Scientist: This site on eL20, an archaeal large ribosomal subunit protein, mixes acidic and basic side chains with greasy ones across helix, strand and loop. How can a minibinder cover the grease without stranding the polar groups?

The target sequence is: MKAFRAHGSYRAGKKDQPFSVDLVATDEEDAMERLLSTFGSRHRVTRRFILVDGIAEIEPGSSSAPAVQAHFGTSGAPSSALKAEEE

The starting binder is: HNYFQGYPSAERAFIAYLRYIIREAESDEELLEVASMMRRRLQALSPEERRRNKEGLERMLRRFKEEADLKKEEDRKIIEIIEYLIEGLN

Structure prediction before any mutation:
Amino acid sequence: MKAFRAHGSYRAGKKDQPFSVDLVATDEEDAMERLLSTFGSRHRVTRRFILVDGIAEIEPGSSSAPAVQAHFGTSGAPSSALKAEEE
Amino acid sequence: HNYFQGYPSAERAFIAYLRYIIREAESDEELLEVASMMRRRLQALSPEERRRNKEGLERMLRRFKEEADLKKEEDRKIIEIIEYLIEGLN
């Protein structure tokens, strides 16, 4: 599993909303499918347009996304992981 | 824009994205609207970036045509969209 960063925009009602999302995936194709699955699992947006400008592999340590930090055990995660165990 | 870097998985990612757009579009007009947005973003790139993206799209189209099923409307639309993008970068 590797870390990827996807960026682009989607239409939310009357204006475009930029996005940047970090994902854990095996390769760029898997990352795209995971990204689109997340978008498709939302309620249908008015225009259903997601414009993906790019997806690129990133160093996991450069990500602040909780899912990436949790998967790779990077610098932002250790206290949160311990607290999850205590529950 | 990094779709067109020549990595096979990046090319497959872009094809998967096009399949998603084609399946979600409610009409050919809506599909053309999305394709035109993609083309405008490519046209806003620097001359060198436009050249790199055009070359990547041409390579992707050539590879896709080797495996495409032209009896399938979806595969024809993928070809048409990629050709539309390339034409915008001439």
């Amino acid at each position: 599993m590797k870390a990827f960063r996807a960026h682009g925009s989607y239409r939310a009602g009357k204006k475009d909303q930029p996005f940047s999302v970090d994902l854990v995936a095996t390769d760029e194709e898997d990352a795209m499918e995971r990204l689109l699955s997340t978008f498709g699992s939302r309620h249908r947006v008015t225009r259903r347009f997601i414009l993906v400008d790019g997806i690129a592999e990133i160093e996991p340590g450069s990500s602040s996304a909780p899912a990436v930090q949790a998967h790779f055990g990077t610098s932002g995660a250790p206290s949160s992981a311990l607290k999850a165990e205590e529950e | 824009h990094n779709y067109f870097q020549g990595y096979p998985s990046a090319e497959r990612a872009f094809i998967a994205y096009l399949r998603y757009i084609i399946r979600e579009a409610e009409s050919d007009e809506e599909l053309l609207e999305v394709a035109s947005m993609m083309r405008r973003r490519l046209q806003a790139l620097s001359p060198e970036e436009r050249r790199r993206n055009k070359e990547g799209l041409e390579r992707m189209l050539r590879r896709f045509k080797e495996e495409a099923d032209l009896k399938k409307e979806e595969d024809r639309k993928i070809i048409e969209i990629i050709e539309y993008l390339i034409e915008g970068l001439n």

Colleague: We can compare each step with the running best, initially that binder. Every structure and outcome here is computed, not measured.

Scientist: Do S to Y at position 9 and E to D at position 26 strengthen, weaken or preserve binding?

Colleague: Weaken it, by this estimate. Binder S9, in the first helix, touches target D27 and hydrogen-bonds to E28 and the E29 backbone; tyrosine only rests against E28. Binder D26 keeps the loop's salt bridge to target R48 but loses packing. Either substitution could be responsible.

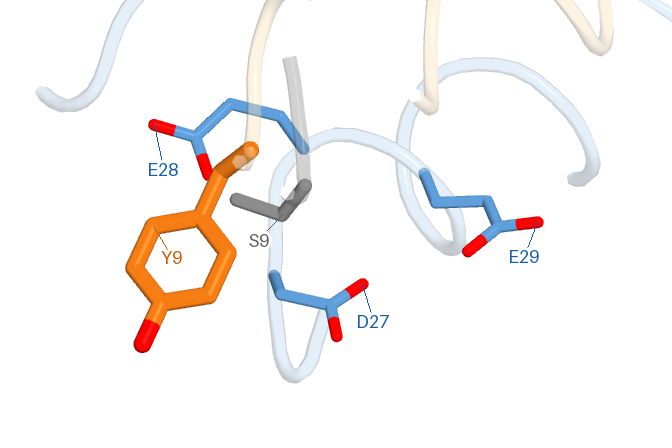
S to Y at position 9 near target D27, E28 and E29, with the old side chain gray, the new orange and the target blue. Here and below, any dashes link polar atoms that lie close in one sampled model; some don't hold up in repeat predictions, and the text doesn't count them.

Scientist: Is I to Y at position 21 a gain, a loss or neutral?

Colleague: A predicted loss. The first-helix isoleucine grazes target I50, while tyrosine packs against R48 and I50 and hydrogen-bonds to the I50 backbone. These added contacts don't explain the decline.

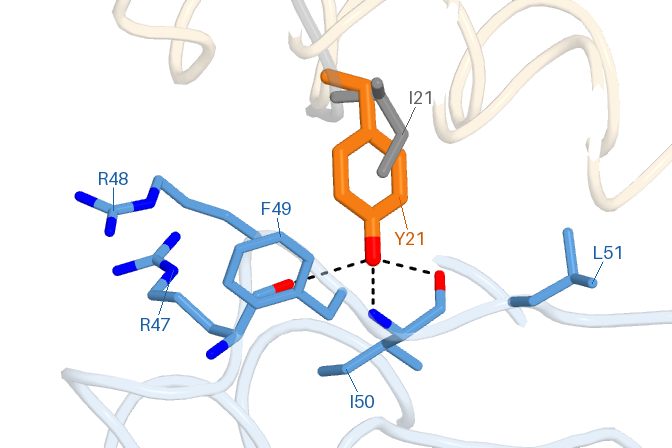
I to Y at position 21 beside target R48 and I50.

Scientist: Do Y to F at position 3 and A to K at position 10 improve or worsen binding?

Colleague: They improve it in the prediction, and both carry forward. Binder loop residue 3 gives up a hydrogen bond to the target V52 backbone but adds M32 and I55 to its packing, plausibly suiting a wholly nonpolar ring. Binder K10 touches target E28 as alanine did, now with a complementary charge. Binder Y17 also loses its V52 bond. Neither substitution earns sole credit.

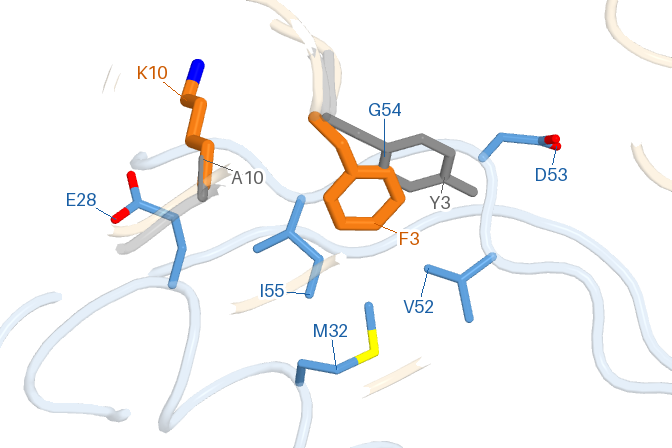
Y to F at position 3 and A to K at position 10, with target E28, M32, V52 and I55.

Scientist: How does A to L at position 16 compare with the running best?

Colleague: It probably matches it, so alanine stays. Alanine only brushes target L36, whereas leucine reaches from the first helix to target M32 and E33. Binder Y17 regains its V52 bond, but binder E33 loses a salt bridge to target R11, perhaps an even trade.

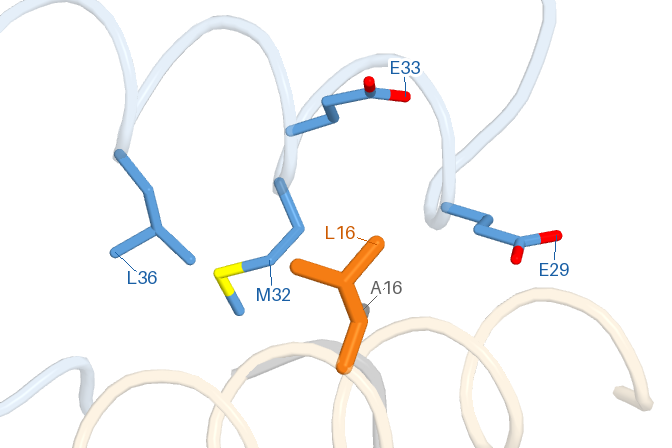
A to L at position 16 near target M32, E33 and L36.

Scientist: Do S to G at position 9, Y to Q at position 17 and L to F at position 57 make a better binder?

Colleague: No, a poorer one is predicted. Glycine loses the hydrogen bond to target E28, and binder R12 loses its salt bridge to D27. In the first helix, binder Q17 leaves target I50 and bonds to the V52 backbone instead. Binder F3 loses some packing, while position 57 stays off the interface. The blame can't be assigned yet.

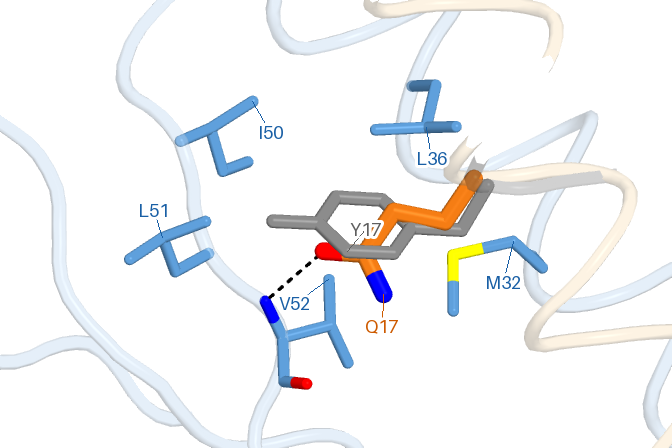
Y to Q at position 17 near target M32, I50 and V52.

Scientist: With Q to D at position 5, Y to Q at position 17 and A to S at position 25, is binding tighter or looser?

Colleague: Tighter, as modelled, and all three enter the running best. Binder Q17 again trades the I50 bond for one to target V52; an amide suits exposed strand backbone. In the binder's loops, D5 makes no lasting contact and S25 skims target R47 and F49. Credit is shared, but the previous decline now seems likelier to come from glutamine's companions.

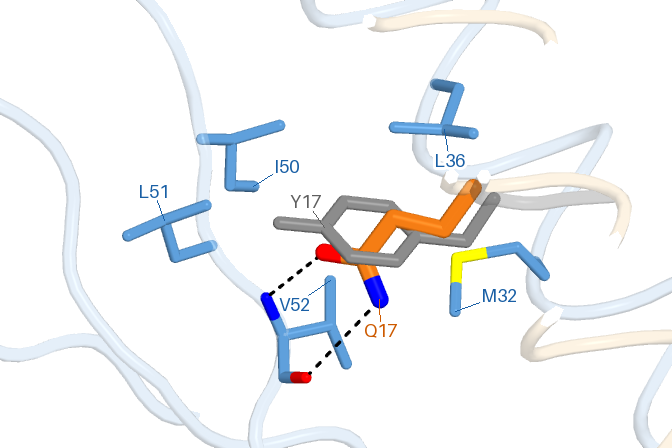
Y to Q at position 17 beside target I50, L51 and V52.

Scientist: What is your estimate for Y to H at position 20 with E to V at position 26?

Colleague: Binding is preserved, by this estimate, and neither is kept. First-helix H20 still touches target L36 and adds a hydrogen bond to the R47 backbone, while binder V26 loses glutamate's contact with R47. The effects may cancel.

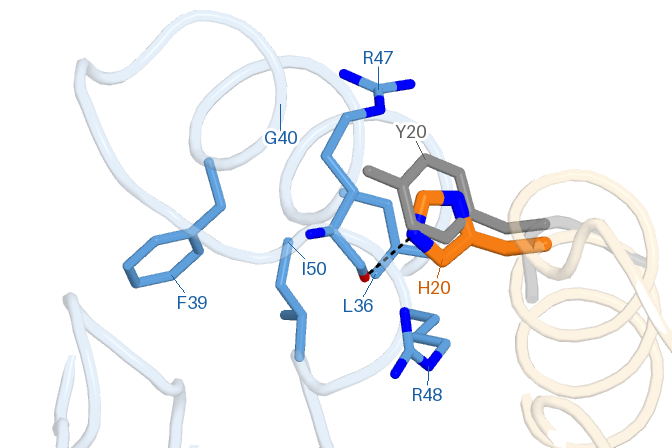
Y to H at position 20 near target L36 and R47.

Scientist: How would you label N to S at position 2, S to G at position 9 and Q to Y at position 17?

Colleague: A computed loss. Binder residue 2 loses its faint touch on target D53 and G54, and Y17 bonds to target I50 rather than V52. Glycine again comes with broken links to target E28 and D27, which casts suspicion on it without isolating it.

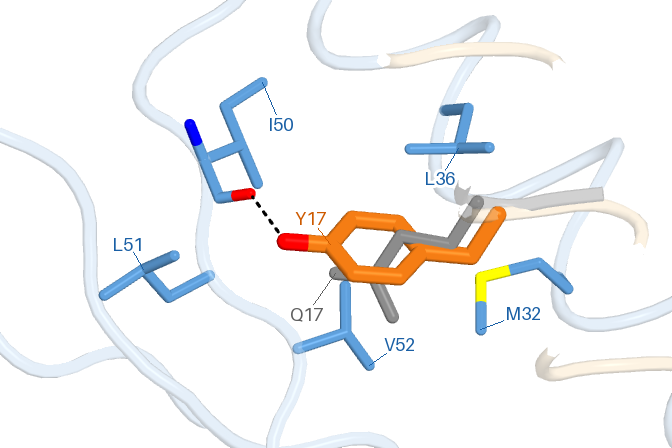
Q to Y at position 17 near target M32, I50 and V52.

Scientist: Does A to Y at position 13 improve or worsen binding?

Colleague: It worsens predicted binding greatly. Alanine sits in the first helix against target E28 and M32. Tyrosine reaches further, to G54 and I55, even bonding to the I55 backbone, but binder F3 loses target M32, V52 and D53. The rings seem to compete for space.

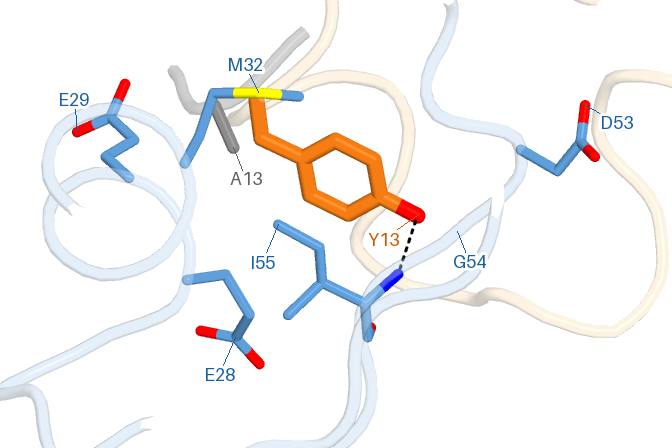
A to Y at position 13 among target E28, M32, G54 and I55.

Scientist: Evaluate R to K at position 12, E to N at position 24 and R to N at position 41.

Colleague: The variant probably underperforms the running best. Salt bridges vanish at all three binder positions: 12 with target D27 and E29, 24 with R47, and 41, in the second helix, with D53. Position 41 also loses its hydrogen bond to target S9. Lost charge pairing is a plausible cause.

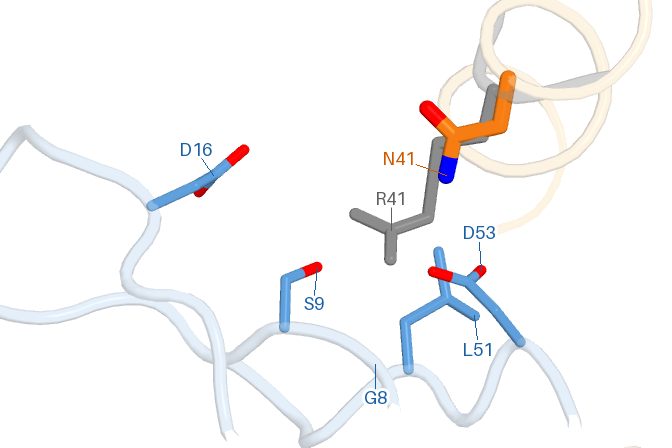
R to N at position 41 near target S9, L51 and D53.

Scientist: Does A to V at position 13 give a better binder?

Colleague: No, a far poorer one is expected. Valine adds contact with target I55, while binder F3 loses M32 and I55. As with tyrosine, extra bulk here appears to dislodge that ring.

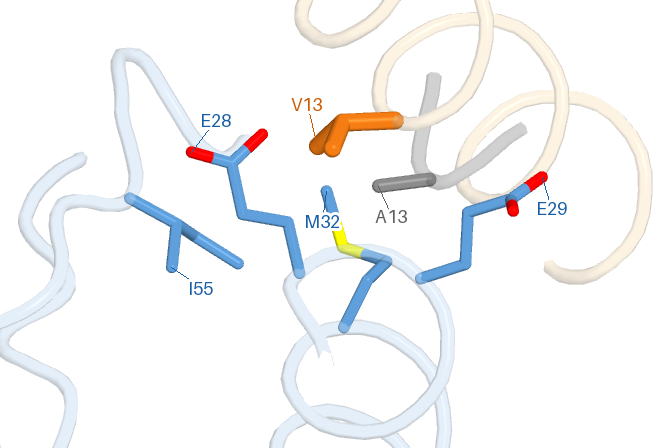
A to V at position 13 beside target E28, M32 and I55.

Scientist: Is binding tighter or looser with K to A at position 10 and Q to N at position 17?

Colleague: Much looser, in the prediction. Alanine hardly reaches target E28, and the positive charge beside it is gone. Asparagine keeps glutamine's contacts and adds a bond to the target I50 backbone. Contacts alone don't explain so large a drop, and the substitutions can't be separated.

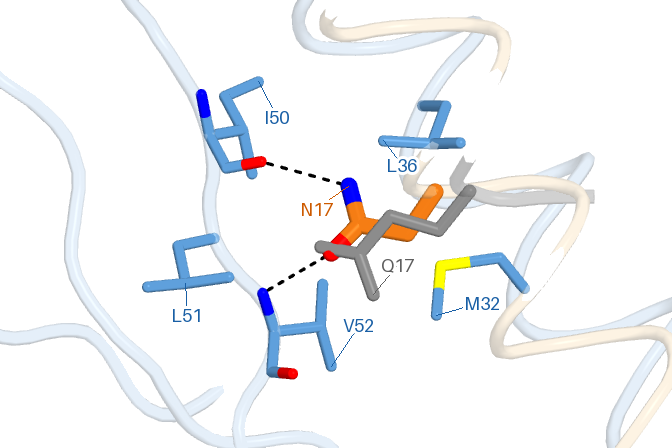
Q to N at position 17 near target M32, I50 and V52.

Scientist: Does A to F at position 16 strengthen, weaken or preserve binding?

Colleague: Preserves it, by this estimate, so alanine remains. Phenylalanine settles against target M32, E33 and L36, which alanine only grazes. As with leucine, bulk seems tolerated but unrewarded.

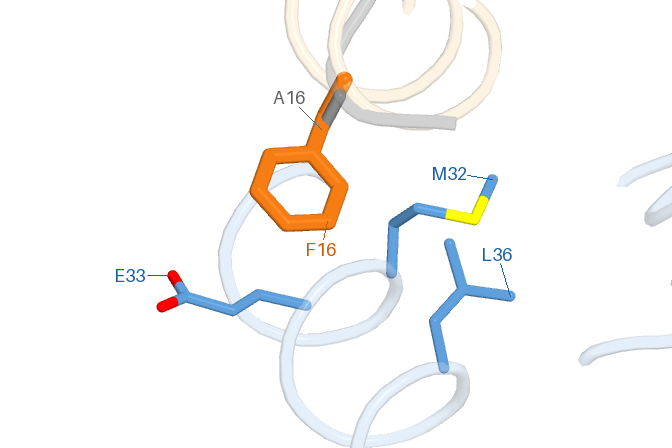
A to F at position 16 beside target M32, E33 and L36.

Scientist: Gain, loss or neutral for R to H at position 12?

Colleague: A predicted loss. First-helix arginine forms salt bridges with target D27 and E29; histidine merely touches E29. Shorter and mostly uncharged, it probably cannot serve both carboxylates.

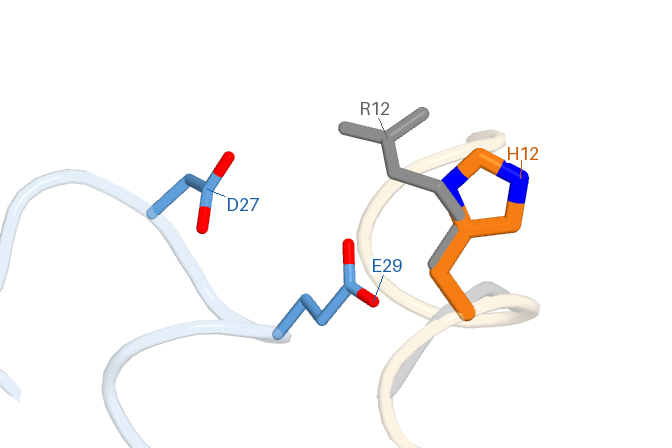
R to H at position 12 near target D27 and E29.

Scientist: Does Y to W at position 20 improve or worsen binding?

Colleague: It improves modelled binding and joins the running best. Tyrosine packs only against target L36. Tryptophan also covers G40, R47 and I50 and hydrogen-bonds to the R47 backbone, while binder E33 gains a salt bridge to target R48. The histidine variant made both bonds without a net gain, so the broader ring may be what matters.

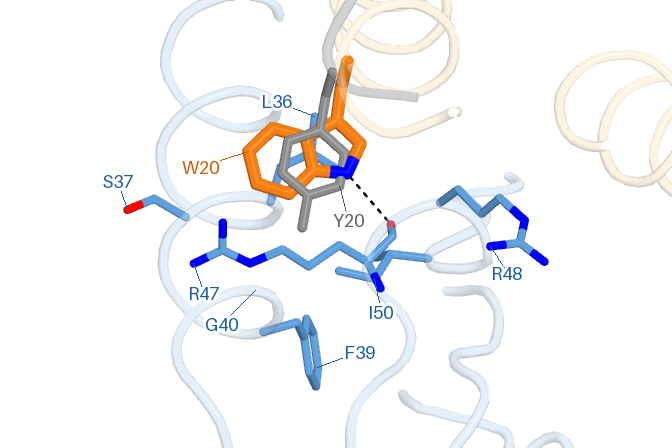
Y to W at position 20 among target L36, G40, R47 and I50.

Scientist: How do R to K at position 12 and V to K at position 34 compare with the running best?

Colleague: They probably underperform it by a wide margin. Binder K12 again loses both salt bridges. Second-helix V34 packs against target R48 and F49; lysine keeps F49 and bonds to the R48 backbone, but brings like charges together. Binder W20 also loses its G40 contact and R47 bond. Both substitutions may contribute.

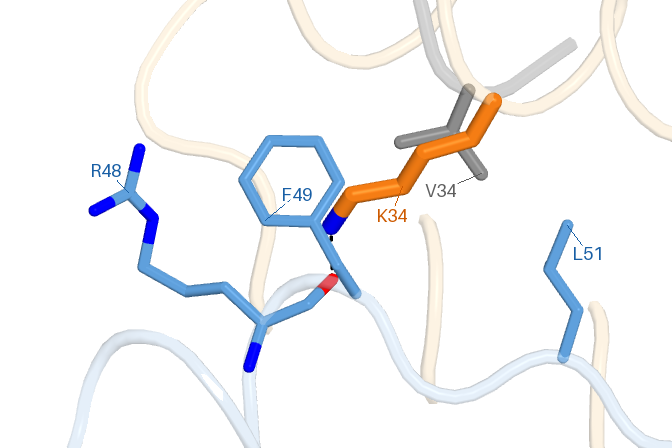
V to K at position 34 beside target R48 and F49.

Scientist: Which design comes out best overall?

Colleague: The one with F3, D5, K10, Q17, S25 and W20, predicted to bind far better than the start, with a confidently modelled interface.

Its sequence is: HNFFDGYPSKERAFIAQLRWIIRESESDEELLEVASMMRRRLQALSPEERRRNKEGLERMLRRFKEEADLKKEEDRKIIEIIEYLIEGLN

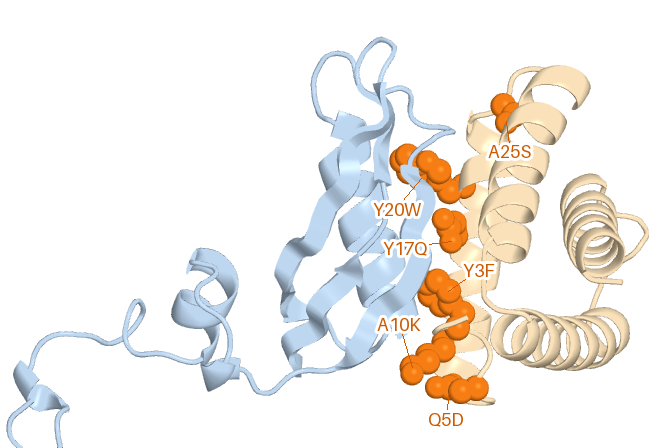
The whole final complex, target pale blue and binder pale orange, with side chains that differ from the start as orange spheres.

Scientist: So what does this target want from a binder?

Colleague: The predictions favor aromatic rings at binder positions 3 and 20: phenylalanine over target M32 and V52 through I55, and tryptophan between L36 and I50. They favor S9, K10 and especially R12 facing the target's acidic D27 to E29, and Q17 bonding to the V52 backbone, though several of these are tested only in combination. The best design also pairs binder E24, E30, E33 and R41 with target R47, R48 and D53, and lays nonpolar V34 and M37 on target F49.

The predictions argue against enlarging binder A13, putting tyrosine at 21, stripping salt bridges and, less certainly, placing glycine at 9 or lysine at 34. Extra bulk at 16 brings no computed benefit.